# A helical minibinder against a Christensenellaceae metallopeptidase

The starting design was an 87-residue minibinder with three helices, set against a metallopeptidase family protein from a Christensenellaceae bacterium. All structures and binding effects described here were computed, and only experiments could confirm them.

Target sequence: MNIDCFVSTVENLCQKLPDKIFEGLNLGIGISEEIKLHPKTKKHKAPLYIFGEYRYGIHTGCGILLYYGSFINAYPGISEELLKKKIEETLKHELMHHLETQAGERKLAIADAMRLKGYCDT

Starting binder sequence: NKLLYLYNLLYMAIMEKLFRKARELLDKIDDEDGEDIERLRRELERVIEEIFRVAPDFATALARAYYNRAGGSDGRGKRSAASSSSQ

The binder's first helix laid Phe19 and Leu26 across a largely hydrophobic target surface that included Leu17, Ile21, Met96 and Leu99. Its second helix ran from the target's Pro18, met by Leu44 and Glu45, past Leu99, met by Ile48 and Phe52, and on to the target's Ile110 and Met114. Near the binder's C terminus, Ser83, Ser85 and Gln87 formed backbone hydrogen bonds with a separate stretch of the target.

Each round mutated the template, meaning the best design so far, and was judged against it.

## Round 1: glutamate 45 to tryptophan

Mutating glutamate 45 to tryptophan made predicted affinity fall sharply. The glutamate, in the second helix, had rested against the target's Pro18 and Lys20. The variant could not be placed reliably, so its contacts were unknown. A bulky, neutral ring may have been a poor substitute for a flexible acid beside a lysine. The starting design remained the template.

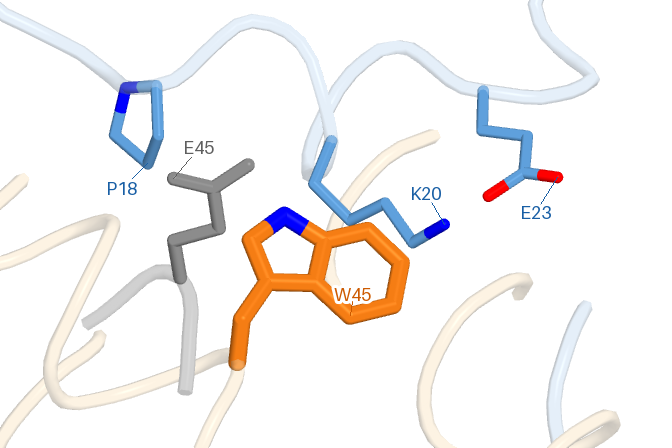
Glutamate 45 to tryptophan, overlaid on the earlier pose, with the old side chain in gray, the new one in orange, and target Pro18, Lys20 and Glu23 in blue. Throughout, dashed lines are the polar contacts of just the one model drawn; the text counts only contacts that most of the models share.

## Round 2: serine 84 to alanine

Changing serine 84 to alanine left predicted affinity about the same. Both side chains only grazed the target around Gly52, Glu53 and Glu94, which suggested that this third-helix hydroxyl contributed little. The serine stayed.

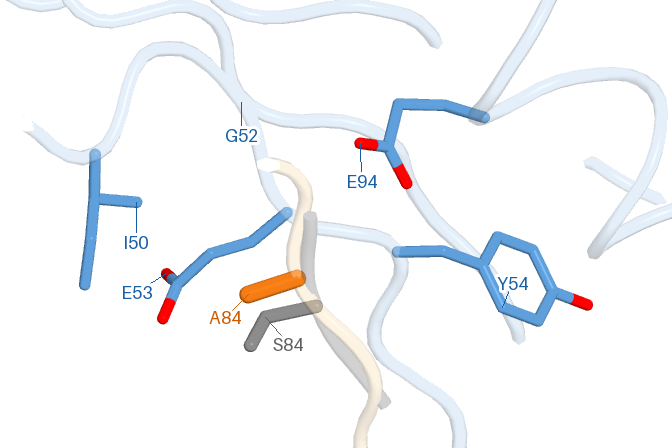
Serine 84 to alanine, near target Ile50, Gly52, Glu53, Tyr54 and Glu94.

## Round 3: proline 56 to glutamate

With proline 56 mutated to glutamate, the design was expected to be a much stronger binder. The proline had leaned on the target's Ile110. Glutamate kept that contact and also reached the target's Arg106, packing against it and forming a salt bridge.

The new charge pair was one plausible cause. Another was the removal of a proline from within the second helix, since proline lacks the amide hydrogen that helical hydrogen bonding requires. The pose also shifted, bringing binder Arg23 into a salt bridge with target Glu89, so the benefit may not have been wholly local. This variant became the template.

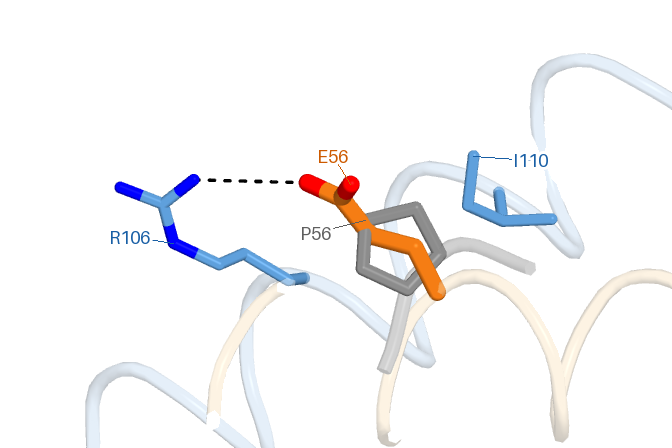
Proline 56 to glutamate, beside target Arg106 and Ile110.

## Round 4: isoleucine 29 to glutamate

Predicted affinity fell steeply on mutating isoleucine 29 to glutamate. Late in the first helix, the isoleucine had nestled against the target's Lys16 and Leu17, whereas glutamate hardly reached either. The binder shifted, and its Arg23 lost the salt bridge to target Glu89. Despite the nearby lysine, this site appeared to need nonpolar packing more than a complementary charge. The mutation was dropped.

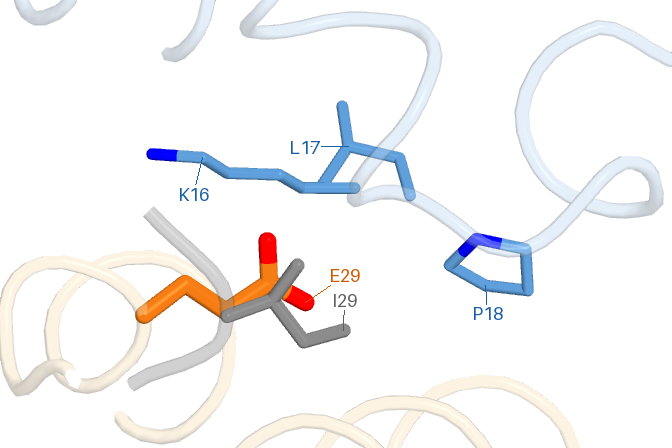
Isoleucine 29 to glutamate, with target Lys16, Leu17 and Pro18.

## Round 5: leucine 44 to tryptophan

Leucine 44 to tryptophan produced what was expected to be a far weaker binder. From the second helix, leucine had touched the target's Pro18, and tryptophan extended that contact to Lys20 and Ile21. Meanwhile, among other rearrangements, binder Leu26 lost its hold on target Leu17 and Lys92. The larger ring may have won its own contacts at the expense of the neighboring helix. Leucine was retained.

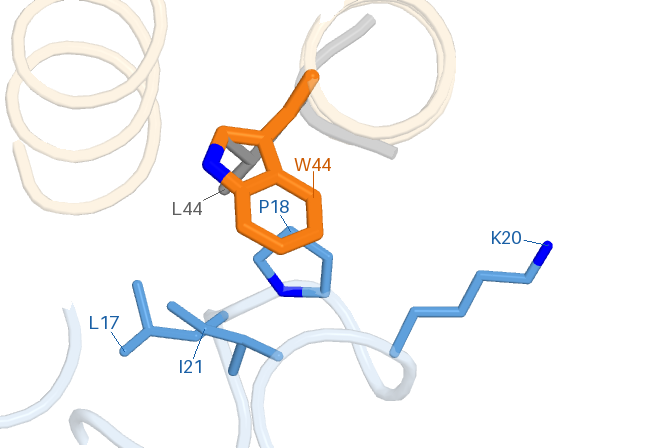
Leucine 44 to tryptophan, with target Leu17, Pro18, Lys20 and Ile21.

## Round 6: leucine 26 to methionine, alanine 55 to methionine, alanine 59 to phenylalanine

This round combined leucine 26 to methionine, alanine 55 to methionine and alanine 59 to phenylalanine, and predicted affinity fell a long way. In the first helix, Met26 kept the leucine's partners and added target Leu95. In the second, Met55 added target Arg106 to Ala103 and Lys107, while Phe59 met target Lys107 and Ile110 as alanine had.

Elsewhere, binder Phe52 and Phe58 parted from target Lys20 and Lys107, respectively. Extra bulk may have disturbed a close fit, but no single mutation could be blamed. None was kept.

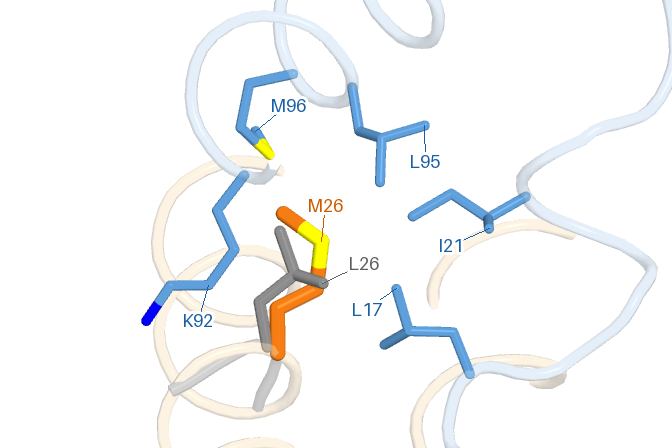
Leucine 26 to methionine, among target Leu17, Ile21, Lys92, Leu95 and Met96.

## Round 7: arginine 23 to serine, aspartate 30 to alanine, phenylalanine 52 to tyrosine

When arginine 23 to serine, aspartate 30 to alanine and phenylalanine 52 to tyrosine were made together, predicted affinity rose. Binder Arg23 had paired with target Glu89 but also sat near the like-charged Lys92. Serine gave up the pair and hydrogen bonded to that lysine instead.

Binder Asp30 had been a similar compromise, bridging to target Lys92 while lying close to the acidic Glu88. Alanine kept only the backbone hydrogen bond to target Lys16. Binder Tyr52 met the same target residues as the phenylalanine: Lys20, Gln102, Ala103 and Arg106.

Relief of charge repulsion along the first helix was a reasonable explanation, although the mutations were never tested apart. All three passed into the new template.

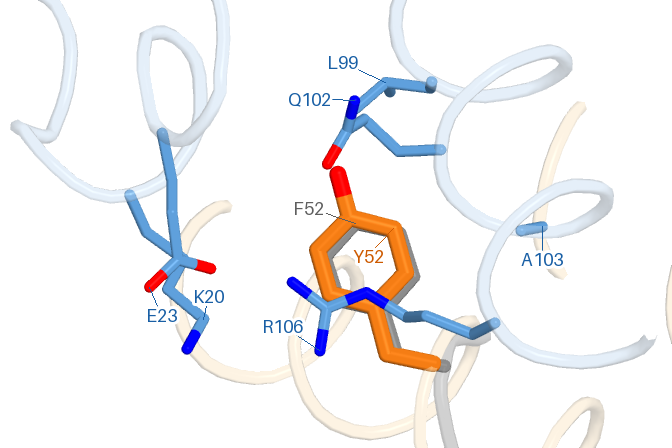
Phenylalanine 52 to tyrosine, with target Lys20, Glu23, Leu99, Gln102, Ala103 and Arg106.

## Round 8: arginine 41 to alanine

Mutating arginine 41 to alanine scarcely moved predicted affinity. This second-helix arginine had hydrogen bonded to the target backbone at Gln15 and Lys16 and lain against Leu17 and Pro18. Alanine kept only the Pro18 contact. Exposed hydrogen bonds compete with water, which might explain why these proved dispensable. The template was unchanged.

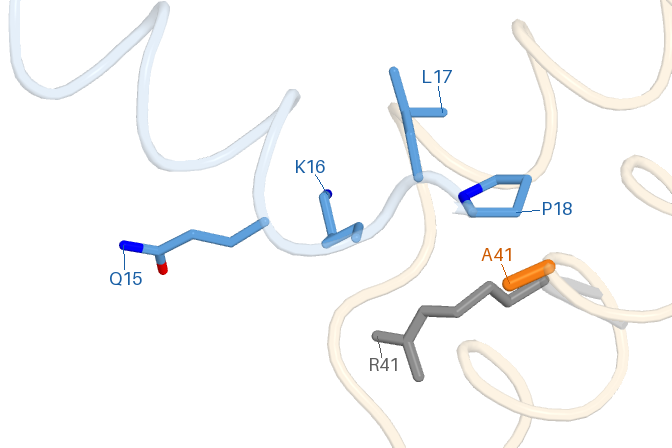
Arginine 41 to alanine, beside target Gln15, Lys16, Leu17 and Pro18.

## Round 9: glutamate 16 to alanine, glutamate 35 to proline, arginine 41 to alanine

A variant carrying glutamate 16 to alanine, glutamate 35 to proline and arginine 41 to alanine was expected to bind about as well as the template. Binder positions 16, in the first helix, and 35, in the following loop, had no lasting target contact before or after. Ala41 again gave up the arginine's hydrogen bonds and only brushed target Lys16 and Pro18. The set was not adopted.

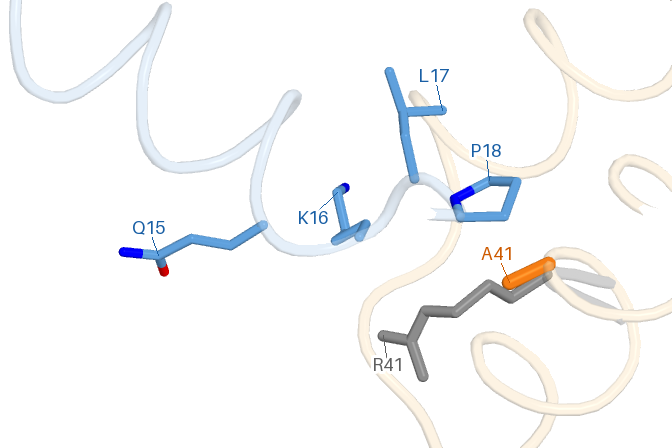
Arginine 41 to alanine, with the target segment from Gln15 to Pro18.

## Round 10: phenylalanine 19 to methionine, arginine 41 to alanine, arginine 64 to glutamate

After phenylalanine 19 to methionine, arginine 41 to alanine and arginine 64 to glutamate, predicted affinity held roughly level. Binder Met19 covered target Met96, Leu99 and Glu100 as the ring had, and Ala41 once more lost the bonds to the target backbone. Binder position 64 merely skimmed target Met114 with either charge, so the reversal probably had little to act on. The template stood.

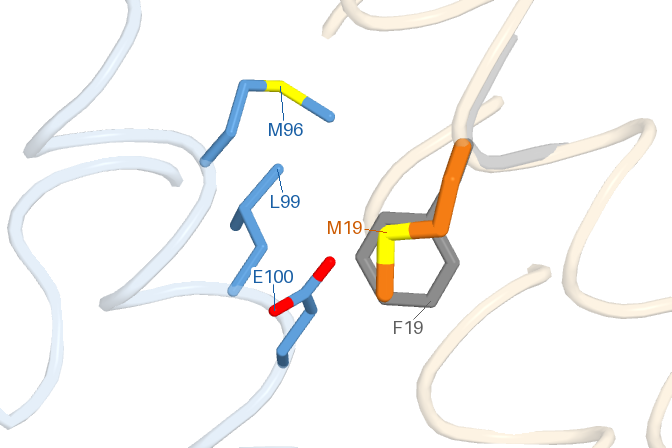
Phenylalanine 19 to methionine, against target Met96, Leu99 and Glu100.

## Round 11: tyrosine 66 to glutamate

Tyrosine 66 to glutamate made no appreciable difference to predicted affinity. Neither residue, late in the second helix, engaged the target consistently, which likely explained the tolerance of so different a side chain. Tyrosine stayed.

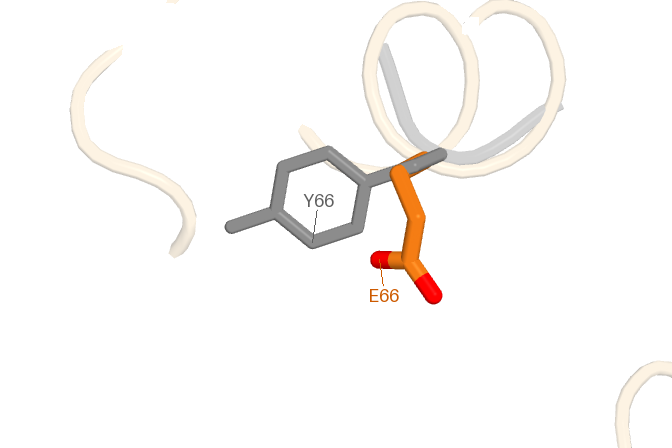
Tyrosine 66 to glutamate, with no target residue near enough to draw.

## Round 12: phenylalanine 19 to methionine

Made alone, phenylalanine 19 to methionine left predicted affinity essentially unchanged. Contacts with target Met96, Leu99 and Glu100 were again preserved. A flexible nonpolar chain seemed to serve this patch as well as an aromatic ring, and the template kept phenylalanine.

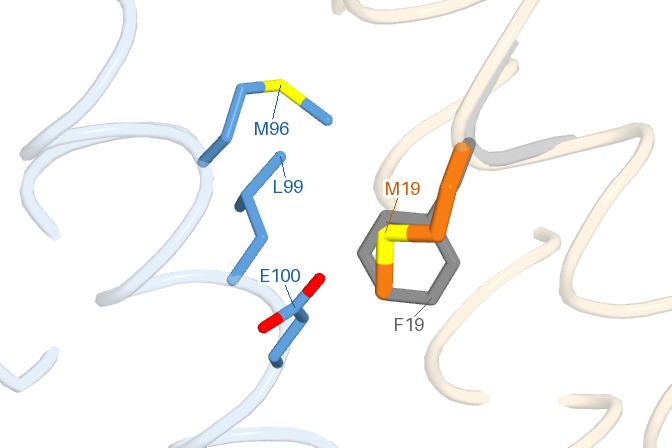
Phenylalanine 19 to methionine, with target Met96, Leu99 and Glu100 alongside.

## Round 13: alanine 63 to valine

With alanine 63 mutated to valine, the design was expected to be a comparable binder. Valine added target Ala111 to the existing Met114 contact, and binder Thr60 also settled against Met114. Slightly more packing along this part of the second helix apparently counted for little, and valine was not carried forward.

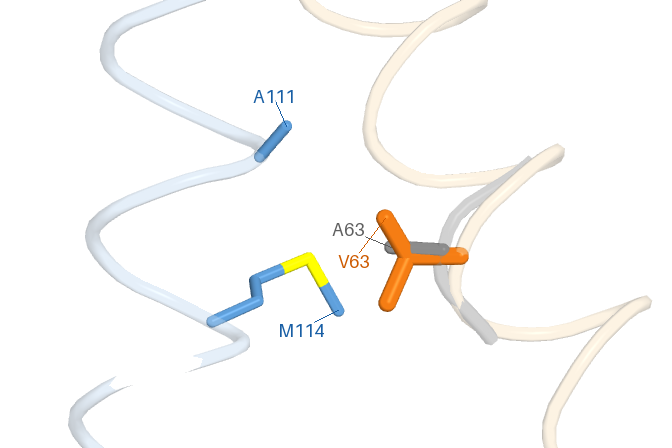
Alanine 63 to valine, near target Ala111 and Met114.

## Round 14: arginine 41 to alanine, glutamate 50 to arginine, threonine 60 to arginine

Together, arginine 41 to alanine, glutamate 50 to arginine and threonine 60 to arginine left predicted affinity near that of the template. All lay in the second helix. Ala41 retained only target Pro18, position 50 remained out of steady contact, and Arg60 lay against target Ile110, which threonine had only grazed. Neither new arginine formed a salt bridge with the target, and the mutations were set aside.

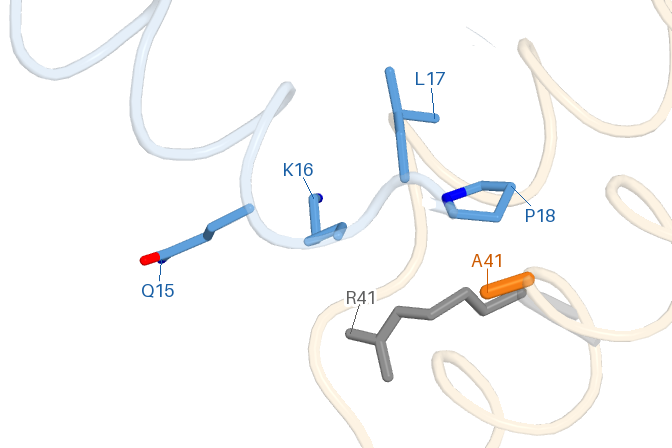
Arginine 41 to alanine, facing target Gln15, Lys16, Leu17 and Pro18.

## Round 15: glycine 34 to serine

Glycine 34 to serine had little effect on predicted affinity. This loop position made no persistent target contact in either form. Nearby, binder Ile29 and Ala30 lost backbone hydrogen bonds to target Lys16, and binder Asp31 lost its salt bridge to target Lys85, suggesting that these polar links mattered little. Glycine was kept.

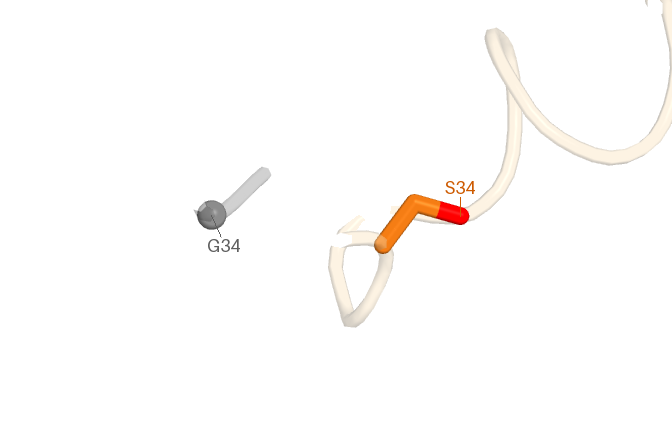
Glycine 34 to serine, with the earlier binder overlaid on the new pose and no target residue close enough to show.

## Round 16: threonine 60 to arginine, arginine 64 to glutamate, glycine 71 to asparagine

The combination of threonine 60 to arginine, arginine 64 to glutamate and glycine 71 to asparagine was expected to bind much like the template. Binder Arg60 again reached target Ile110, position 64 stayed at the fringe of target Met114, and position 71 had no stable partner. This end of the second helix seemed permissive, and the template was not replaced.

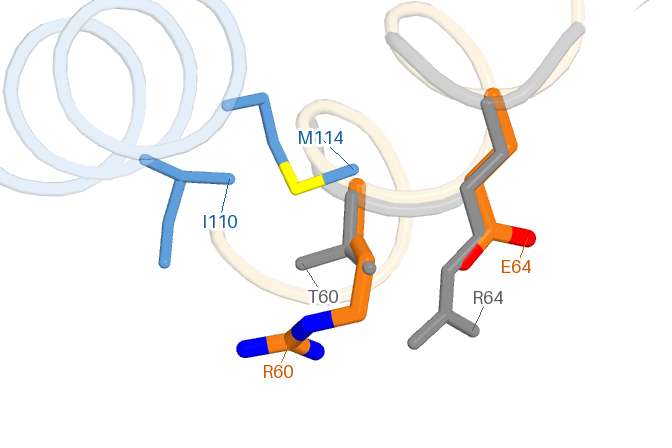
Threonine 60 to arginine and arginine 64 to glutamate, with target Ile110 and Met114.

## Round 17: threonine 60 to arginine

On its own, threonine 60 to arginine kept predicted affinity about where it was. A glancing contact with target Ile110 became fuller packing, but an isoleucine offers nothing to a positive charge, which may have limited the benefit. Threonine remained.

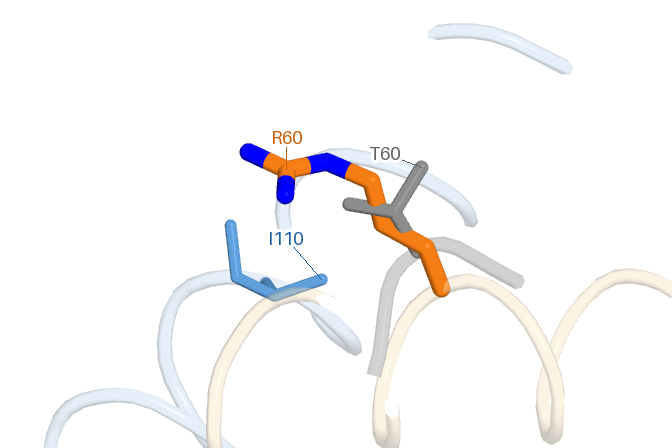
Threonine 60 to arginine, beside target Ile110.

## The resulting design

The best design was the template from round 7, which was expected to be a far stronger binder than the starting design. It carried arginine 23 to serine, aspartate 30 to alanine, phenylalanine 52 to tyrosine and proline 56 to glutamate, and its interface was predicted with confidence.

Final binder sequence: NKLLYLYNLLYMAIMEKLFRKASELLDKIADEDGEDIERLRRELERVIEEIYRVAEDFATALARAYYNRAGGSDGRGKRSAASSSSQ

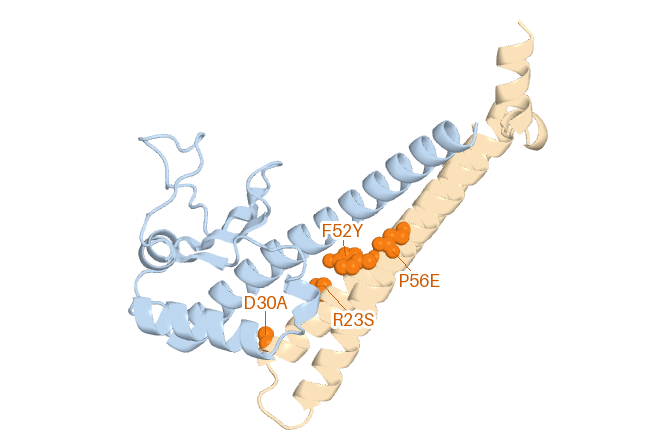
The whole final complex, with the target in pale blue, the binder in pale orange and the side chains that differ from the start as orange spheres.

## What the predictions favored

The clearest preference was for glutamate over proline at binder position 56, where a helix-compatible acid could pair with target Arg106. Near the target's mixed charges at Glu88, Glu89 and Lys92, the predictions favored small, neutral residues at binder positions 23 and 30, though only as a set with tyrosine at 52.

The modelled interface rested on nonpolar packing by binder Phe19, Leu26, Ile29, Leu44 and Ile48, flanked by the aromatic ring at 52 and the small alanines at 55 and 59. Methionine served about equally at 19. Binder positions 34, 41, 60, 63, 66 and 84 tolerated the substitutions tried but gained nothing from them.

The changes to avoid, by these predictions, were an acid at 29, tryptophan at 44 or 45, and the joint enlargement of 26, 55 and 59. Overall, they favored snug hydrophobic side chains and well-placed charges over added bulk.